How does an antibody grip a loop that offers glycines, a proline, backbone groups and one long, charged arginine, next to strands bearing aromatic and charged side chains? Polar groups that give up water need new partners, while the nonpolar surfaces between them need a close fit. This site on an antibiotic biosynthesis monooxygenase from Desulfovibrionaceae poses both problems at once. All structures and binding outcomes here come from prediction, and none has been measured.

Target sequence: MNHYKIRYIWGPQGRLSATAQEIVEAATLDEALACKSSWPVERSFHGDCAWAKNPGTSLYYVEAWEAVAC

Starting antibody Fv: VH: EVKLVESGGGLVKPGGSLKLSCAASGFDFENFSMSWVRQSPEKRLEWVAEVEAVYGYKYYPDTVTGRFTISRDNAKNILYLEMSSLRSEDTAMYYCTRFSNTPDYAIGFDYWGQGTLVTVSA VL: DILLTQSPASLSASVGETVTITCRASENIEKALAWYQQKQGKSPQLLVYNADKLAEGVPSRFSGSGSDTQFSLKINTLQPEDFGTYYCQHNSADLVTFGGGTKLEIK

The predicted pose of the binder on its target:
């Protein structure tokens, strides 16, 4: 089991808001995010963070869960 | 009680530089995107800079890109606007503003300071 | 950029009247529109967000409506403290623009 920092992110592009990060135990980034939503997952280039992004938002609005490896 | 207090305005000549400050209190400053909005003598409002809270990206309209730099000091709860190559068209009241959202939709600029006046004149 | 066109540019009305001001967006912004009030000598204050939601502390005589490209702010039973300038503003892009304003004067 690994530890991941998870926060919820929302808002228009350029004016994002987020919750404080919390620590979650999971085997992978995908598993940590799956506890929060069923949204499609995108990974960073190096794979050390990922986002489960709501696909139903408008073009300029973001709603997502972010997970970052500790 | 949210409080935003701007300072650093004044009279400058065209081509000059000025640095504005905004002291923030009454909220968790680091968690909010912060902006500068200016109001011309003709009472038109123009958003001129923003630094977003989550990733720190900075945004500017074409009217000020390359001349204005927004920055923030989250330890001191201060927002800054560095202005260079100032023109007469930059004469305005400069407001510090906080931007708020709900998870479902944007709220907007929910708190404004009193403003600080910048006059660019020969 | 998304252009916001407000009308009328100025309006005179008596206390007790109901007034409506409008804002038109140059492209579909869904409901991503806010309204601000600026009283003489004061900073702007948020009145309405997401087209039709009242900001905290705003009297119920204010109401917003519209979507997509056409939006309105209605003030029922106008009070002396309601005169000033009203601005619309969109939240549908990483760049933000305001309308040109509507000045509401007491007749």
């Amino acid at each position: 089991m690994n530890h991941y920092k998870i926060r919820y992110i929302w808002g228009p592009q350029g004016r994002l808001s987020a919750t404080a990060q919390e620590i979650v135990e999971a085997a992978t980034l995908d598993e940590a995010l799956a506890c929060k939503s069923s949204w499609p997952v995108e990974r960073s280039f190096h794979g050390d963070c990922a986002w489960a992004k709501n696909p139903g938002t408008s073009l300029y609005y973001v709603e997502a869960w972010e997970a970052v490896a500790c | 009680e949210v409080k935003l207090v701007e300072s650093g305005g004044g009279l400058v000549k065209p081509g000059g530089s000025l640095k504005l400050s905004c002291a923030a209190s009454g909220f968790d400053f680091e968690n909010f995107s912060m902006s500068w909005v200016r109001q011309s003598p003709e009472k038109r409002l123009e958003w001129v800079a923003e630094v977003e809270a989550v990733y720190g990206y900075k945004y500017y309209p074409d009217t000020v890109t390359g001349r204005f730099t927004i920055s923030r000091d989250n330890a001191k709860n201060i927002l800054y606007l560095e202005m260079s190559s100032l023109r007469s068209e930059d004469t305005a009241m400069y407001y510090c503003t906080r931007f708020s959202n709900t998870p479902d939709y944007a709220i907007g600029f929910d708190y404004w300071g009193q403003g600080t006046l910048v006059t660019v004149s020969a | 950029d998304i252009l916001l066109t407000q009308s009328p540019a100025s309006l005179s009305a008596s206390v007790g009247e109901t007034v409506t001001i409008t804002c038109r967006a140059s492209e579909n912004i869904e409901k991503a529109l806010a309204w601000y009030q600026q009283k003489q000598g004061k900073s702007p204050q948020l009145l309405v967000y997401n087209a039709d939601k009242l900001a905290e502390g705003v009297p119920s005589r204010f109401s917003g409506s519209g979507s997509d490209t056409q939006f309105s702010l209605k003030i029922n039973t106008l009070q002396p403290e309601d005169f000033g300038t009203y601005y619309c503003q969109h939240n549908s892009a990483d760049l933000v623009t305001f309308g040109g304003g509507t000045k509401l004067e007491i007749k």

Numbering runs sequentially along each chain, not by an antibody scheme. Binder residues are marked VH or VL, and unmarked residues belong to the target. At the start, CDR-H2 lies along the target loop from G14 to A18, while CDR-H3 reaches W10, P12 and Y61. Each round edits the working design, meaning the best so far.

Round 1 makes the single edit VH E52Y, and predicted binding is greatly reduced. The original glutamate, in CDR-H2, rests against G14 and R15, whereas the tyrosine variant cannot be placed reliably on the target. A flexible acid suits the neighbourhood of an arginine, so the lost charge, the bulk of the ring or both are the likely cause.

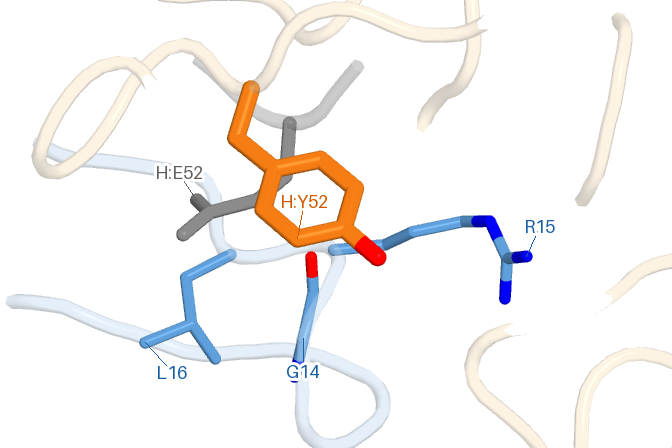
VH E52Y beside target G14, R15 and L16, with the old side chain gray, the new one orange and the target residues blue. Each close-up shows one of several predicted models, with close polar atoms joined by dashes; the text counts only contacts that most of the models share.

Round 2 combines VH S33N/N101D with VL D94G, and the modelled interaction gets much weaker. Beforehand, VH S33 lies against R15 and VL D94 grazes it. VH N101, in CDR-H3, contacts W10 and G11 and hydrogen-bonds to S17 and the R15 backbone. No convincing complex emerges afterwards. Asparagine can both donate and accept hydrogen bonds, while a charged aspartate side chain only accepts, which may explain part of the loss.

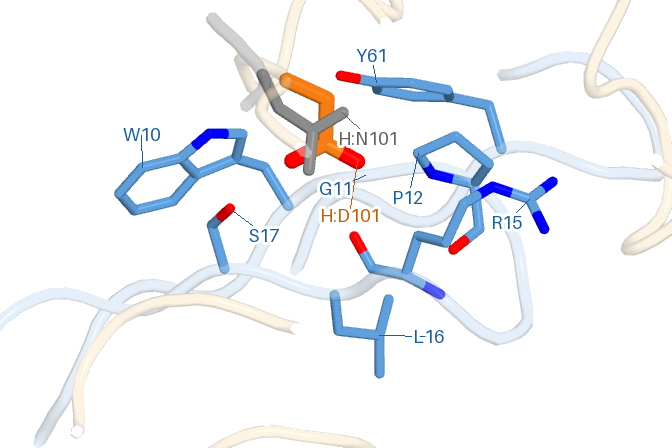
VH N101D, overlaid on the earlier design's pose, among target W10, G11, R15 and S17.

Round 3 tries VH N31T/Y105E. The predicted effect is positive, and both edits enter the working design. VH position 31, in CDR-H1, has no lasting target contact with either side chain. VH position 105 hydrogen-bonds to Y61 through its backbone both before and after, so that bond does not need the ring. These unchanged contacts do not explain the gain.

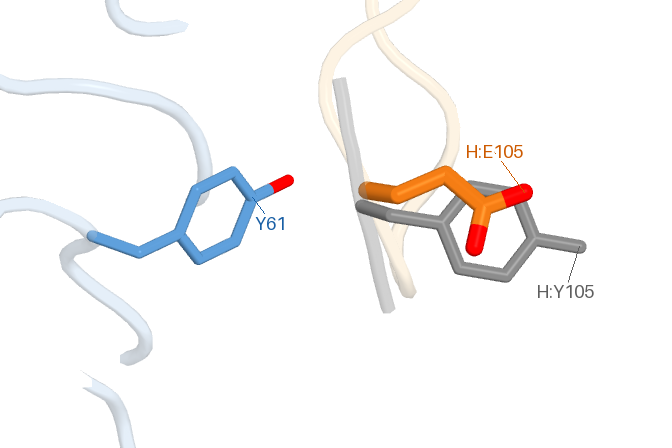
VH Y105E next to target Y61.

In round 4, VH A53R/V54A with VL S92W has a strongly negative predicted effect. In the working design, VH A53 brushes L16, VH V54 covers I9, L16, S17 and A18, and VL S92 meets Y60. The variant has no dependable binding position. Arginine and tryptophan are far larger than the residues they replace, so crowding is plausible, but no single edit can be blamed.

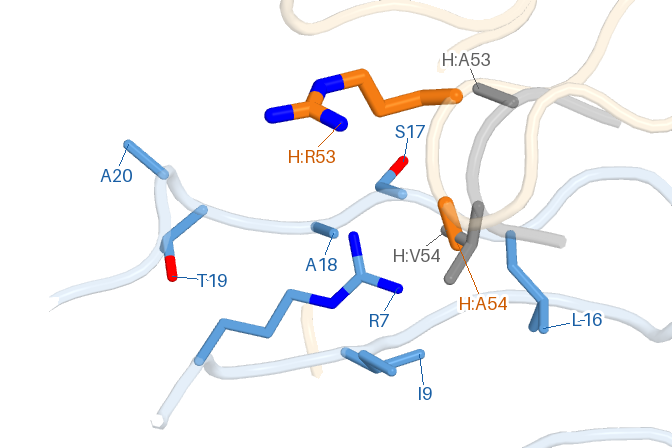
VH A53R/V54A near target R7, I9, L16, S17 and A18.

Round 5 pairs VH V54A/D104W with VL A93V, and predicted binding is improved. VH A54 gives up most of the valine's packing but keeps L16, and its backbone now hydrogen-bonds to R7 and the L16 backbone. VH T31 gains contact with W10 and a main-chain bond to A18, and VH E30 reaches A20. A smaller side chain may let the backbones approach more closely.

VH W104 only skims T57, Y61 and E63, much as the aspartate skimmed Y61. There are costs too: the backbone bonds from VL position 93 to R15 and from VH T102 to Y61 disappear, as does the packing of VH S33 and VH E50 against R15. The three edits share the credit and are all carried forward.

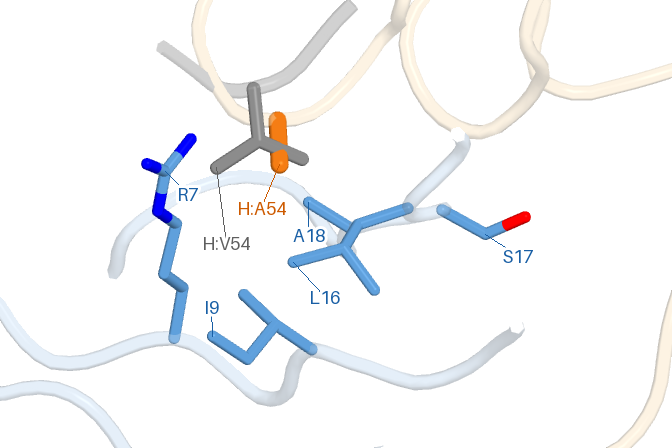
VH V54A with target R7, I9, L16, S17 and A18.

Round 6 introduces VL N91E alone, and the modelled interaction gets stronger. The asparagine, in CDR-L3, hardly reaches R15, but the glutamate settles against it. VH E50 also regains its packing there, and the VL S92 backbone forms a hydrogen bond to the same arginine. This gain belongs to one edit, probably because its negative charge complements R15. VL E91 joins the working design.

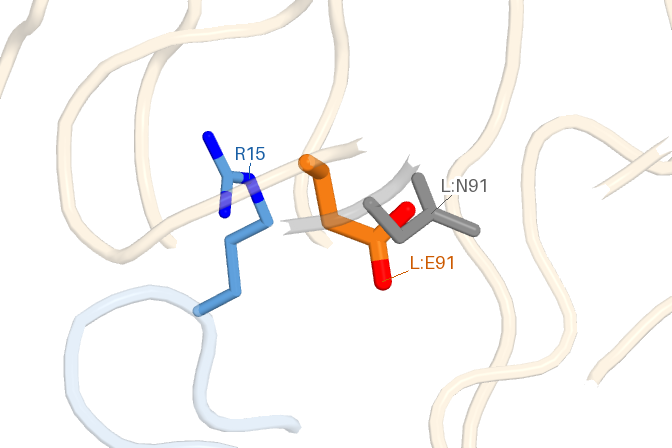
VL N91E beside target R15.

With VH E105Y and VL E30D in round 7, predicted binding is essentially unchanged. VH position 105 now only grazes Y61, whether as glutamate or tyrosine, and neither acid at VL position 30 holds a target contact. Both side chains appear peripheral, and the working design stays as it is.

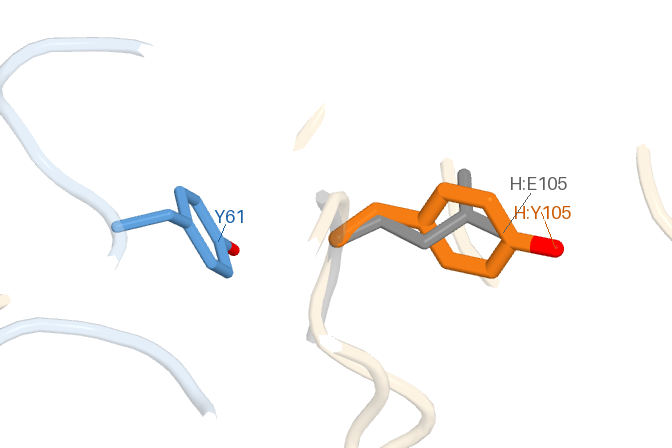
VH E105Y next to target Y61.

Round 8 tests VH E30F/A53Y/A54D, and predicted binding is sharply reduced. VH F30 keeps the contact with A20. VH Y53 spreads over R7, I9, L16 and A18 and hydrogen-bonds to E66, while VH D54 forms a salt bridge with R7. However, the main-chain bonds that both alanines made with L16 are gone. VH T31 also loses its W10 contact and its side-chain bond to A18, and VH E50 loses a salt bridge with R15. Attractive new side-chain contacts apparently fail to repay the disruption along the loop.

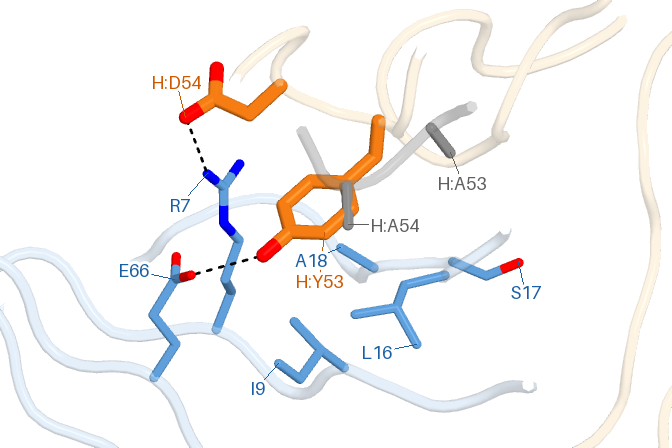
VH A53Y/A54D among target R7, I9, L16, A18 and E66.

Round 9 brings VH T31S/A53L together with VL V93A, and the predicted effect is strongly negative. Before the edits, VH T31 fits against W10 and A18, VH A53 pairs with the L16 backbone, and VL V93 lightly touches Q13 through R15. The variant's placement is too uncertain to read contacts from. Serine keeps threonine's hydroxyl but lacks its methyl, and leucine adds bulk where backbones meet, so either could contribute.

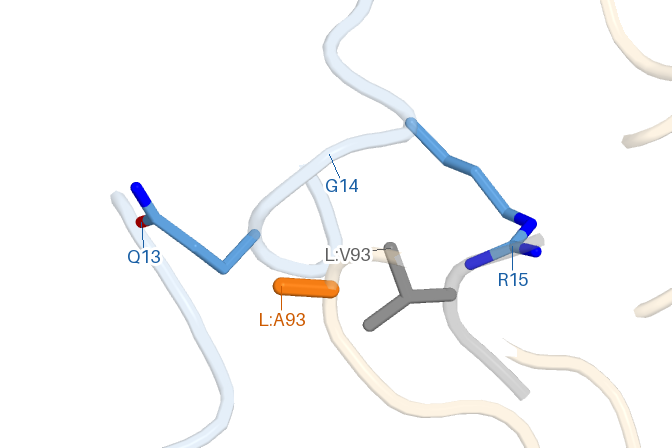
VL V93A near target Q13, G14 and R15.

In round 10, VH T31N/A54V/P103R makes the modelled interaction far weaker. VH N31 still contacts A18 but loses W10 and the main-chain pairing. VH V54 recovers its broad packing while losing the backbone bond to L16. VH R103 merely brushes W10 and E63, where proline sat snugly, and the backbone bond from VH N101 to W10 also goes. CDR-H3 gains contacts with Y61 and P12, but these seem not to compensate.

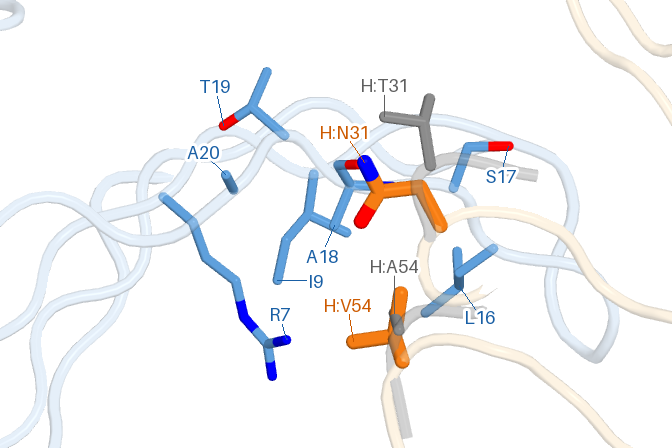
VH T31N/A54V with target R7, I9 and L16 through A20.

Round 11 applies VH T31N/A54V/E105Y, all returns to starting residues, and predicted binding is greatly reduced. VH N31 loses its hold on W10 and A18, and VH V54 lies over L16 through A18 without the backbone bonds to R7 and L16. VH Y105 regains a backbone bond to Y61. Since that tyrosine was tolerated in round 7, suspicion falls on VH positions 31 and 54.

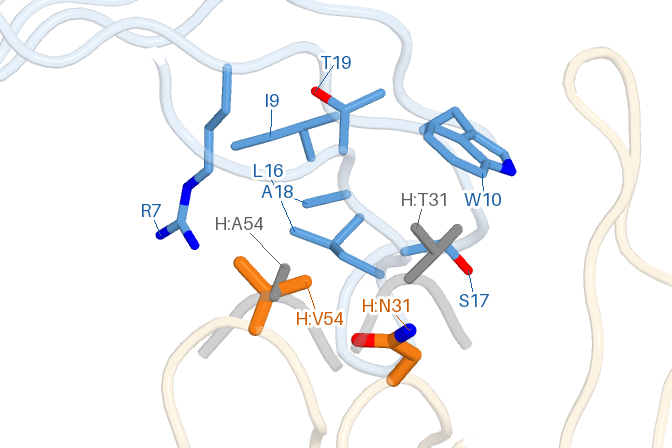
VH T31N/A54V near target R7, W10, L16 and A18.

Round 12 makes VH N101I/P103D, with a large negative predicted effect. VH N101 had been hydrogen-bonding to W10, S17 and the R15 backbone, and VH P103 lay against W10 and E63. The variant yields no trustworthy complex. Isoleucine cannot replace the amide's hydrogen bonds, and aspartate removes proline's rigidity while bringing a like charge near E63. Either could unsettle CDR-H3.

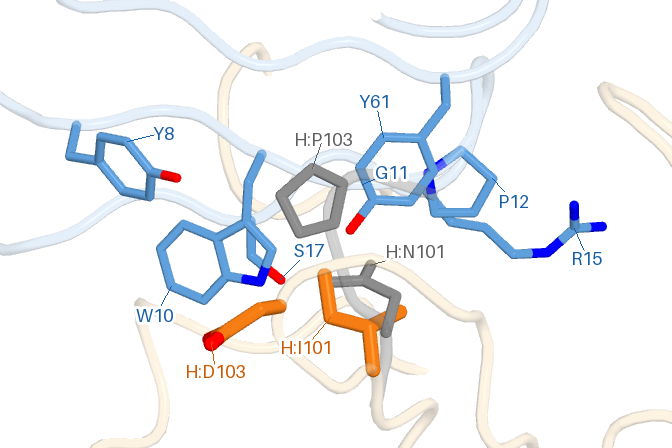
VH N101I/P103D among target W10, G11, P12, R15 and S17.

Round 13 joins VH E105F to VL E30D/V96P, and predicted binding is improved. Little changes at the edited positions: VH F105 still skims Y61, VL P96 still skims R15, and VL D30 has no stable contact. Elsewhere, VL E91 goes from packing against R15 to forming a salt bridge with it, and VH E52 gains a hydrogen bond to its backbone. R15 loses its packing with VH E50 and its bond to VL S92. Proline might stiffen CDR-L3 in a helpful shape, but its effect is not isolated. All three edits pass into the working design.

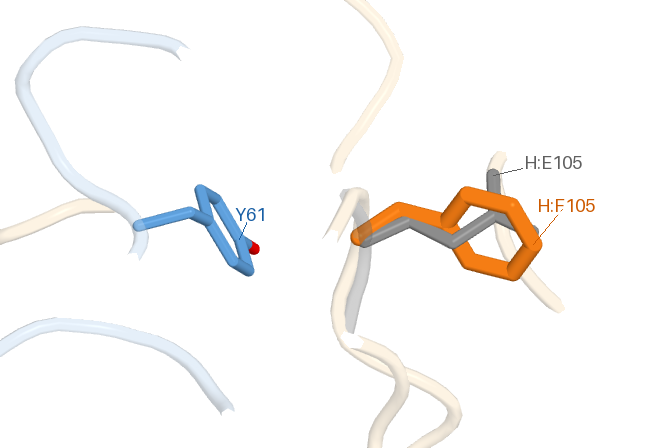
VH E105F next to target Y61.

In round 14, VH N101R/F109I with VL P96D leaves the modelled interaction much weaker. VH F109 and VL P96 had only glancing contact with R15, whereas VH N101 was bonded into the target loop. No reliable arrangement is found for the variant. Arginine is probably too long for the asparagine's niche and may repel R15, though the other edits could also disturb the binder's loops.

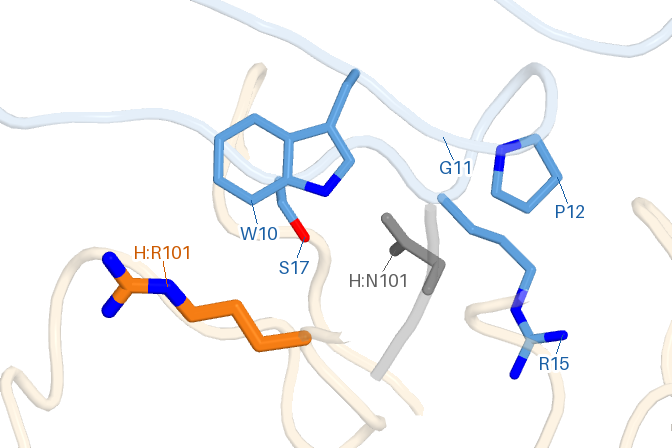
VH N101R, overlaid on the earlier design's pose, with target W10, G11, P12, R15 and S17.

Round 15 tries VH Y59R/F105Y/A106L, and predicted binding is reduced. VH Y59 rested on G14 and hydrogen-bonded to its backbone. The arginine instead lies against R15, placing positive charges together, which is the likeliest liability. VH Y105 grazes Y61 as phenylalanine did, and VH L106 trades a backbone bond to Y61 for packing against P12 and Y61. New bonds to the L16 backbone appear elsewhere, but VH N101 lets go of G11 and the R15 backbone.

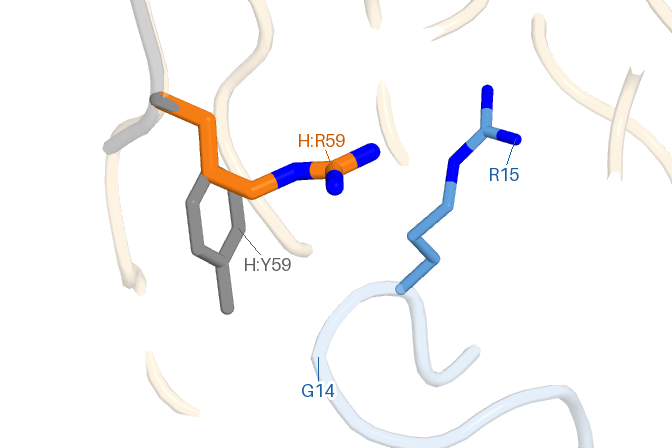
VH Y59R beside target G14 and R15.

For VH E30R/T31V/E50M in round 16, the predicted effect is strongly negative. VH E30 was only marginally in contact with A18 and A20, but VH T31 hydrogen-bonded to the A18 backbone and VH E50 formed a salt bridge with R15. The variant finds no well-defined position. Valine has threonine's shape without its hydroxyl, and methionine has no charge, so the loss of those polar interactions is a reasonable explanation.

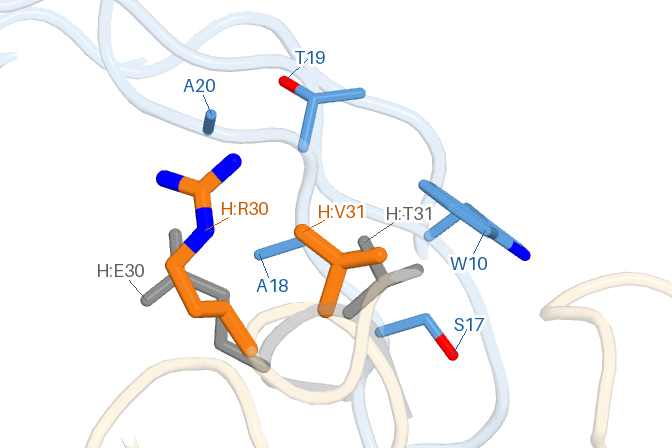
VH E30R/T31V, overlaid on the earlier design's pose, near target W10, A18 and A20.

Round 17 combines VH A54V with VL E91A, and the modelled interaction gets much weaker. Valine again covers I9 and L16 through A18, keeping the bond to R7 but losing the main-chain pairing with L16. VL A91 drops the salt bridge to R15. Despite some new contacts elsewhere, VH T31 loses W10 and its side-chain bond to A18, and VH E52 loses its bond to the R15 backbone. Both edits plausibly contribute.

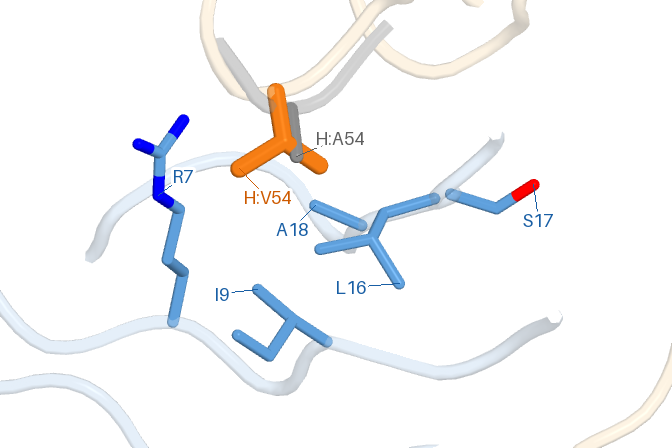
VH A54V with target R7, I9, L16, S17 and A18.

The best design overall is the one from round 13, carrying VH N31T/V54A/D104W/Y105F and VL E30D/N91E/A93V/V96P relative to the start. Its predicted binding is greatly improved, and its interface is modelled with confidence.

Final design: VH: EVKLVESGGGLVKPGGSLKLSCAASGFDFETFSMSWVRQSPEKRLEWVAEVEAAYGYKYYPDTVTGRFTISRDNAKNILYLEMSSLRSEDTAMYYCTRFSNTPWFAIGFDYWGQGTLVTVSA VL: DILLTQSPASLSASVGETVTITCRASENIDKALAWYQQKQGKSPQLLVYNADKLAEGVPSRFSGSGSDTQFSLKINTLQPEDFGTYYCQHESVDLPTFGGGTKLEIK

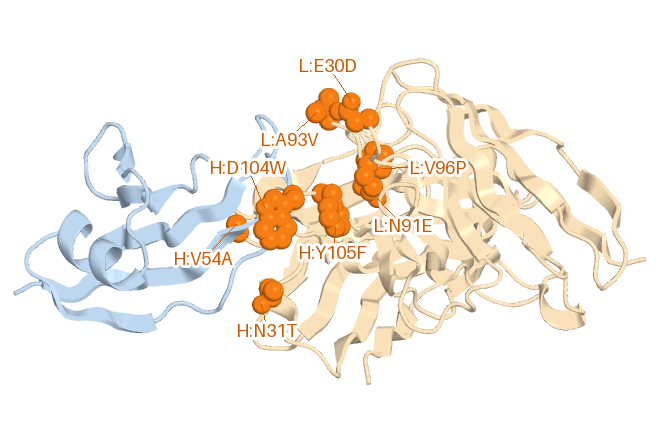
The whole final complex, with the target pale blue, the binder pale orange and the side chains that differ from the start as orange spheres.

The predictions favor a binder that surrounds R15 with acids and satisfies the backbone of its loop. Glutamates at VH 50 and VL 91 form the salt bridges, while VH E52 bonds to the R15 and L16 backbone. The evidence is cleanest for VH E52 and VL E91, whose positions were each edited alone. Along the loop, the models prefer alanines at VH 53 and VH 54 beside L16, threonine at VH 31 for W10 and A18, and asparagine at VH 101 for W10, R15 and S17. These preferences are inferred from combined edits.

Around this core, VH Y59 covers G14, VH P103 meets W10 and E63, VL V93 meets Y60, and the VH A106 backbone bonds to Y61. VH Y55 bonds to W51 and E66, and VH F99 lies against P12 and R15, though neither was varied. VH position 105 appears to accept either an acid or an aromatic ring. The predictions argue against adding positive charge or removing acids near R15, replacing the hydrogen-bonding side chains at VH 31 and VH 101, and adding bulk in CDR-H2 that gains packing at the expense of backbone hydrogen bonds.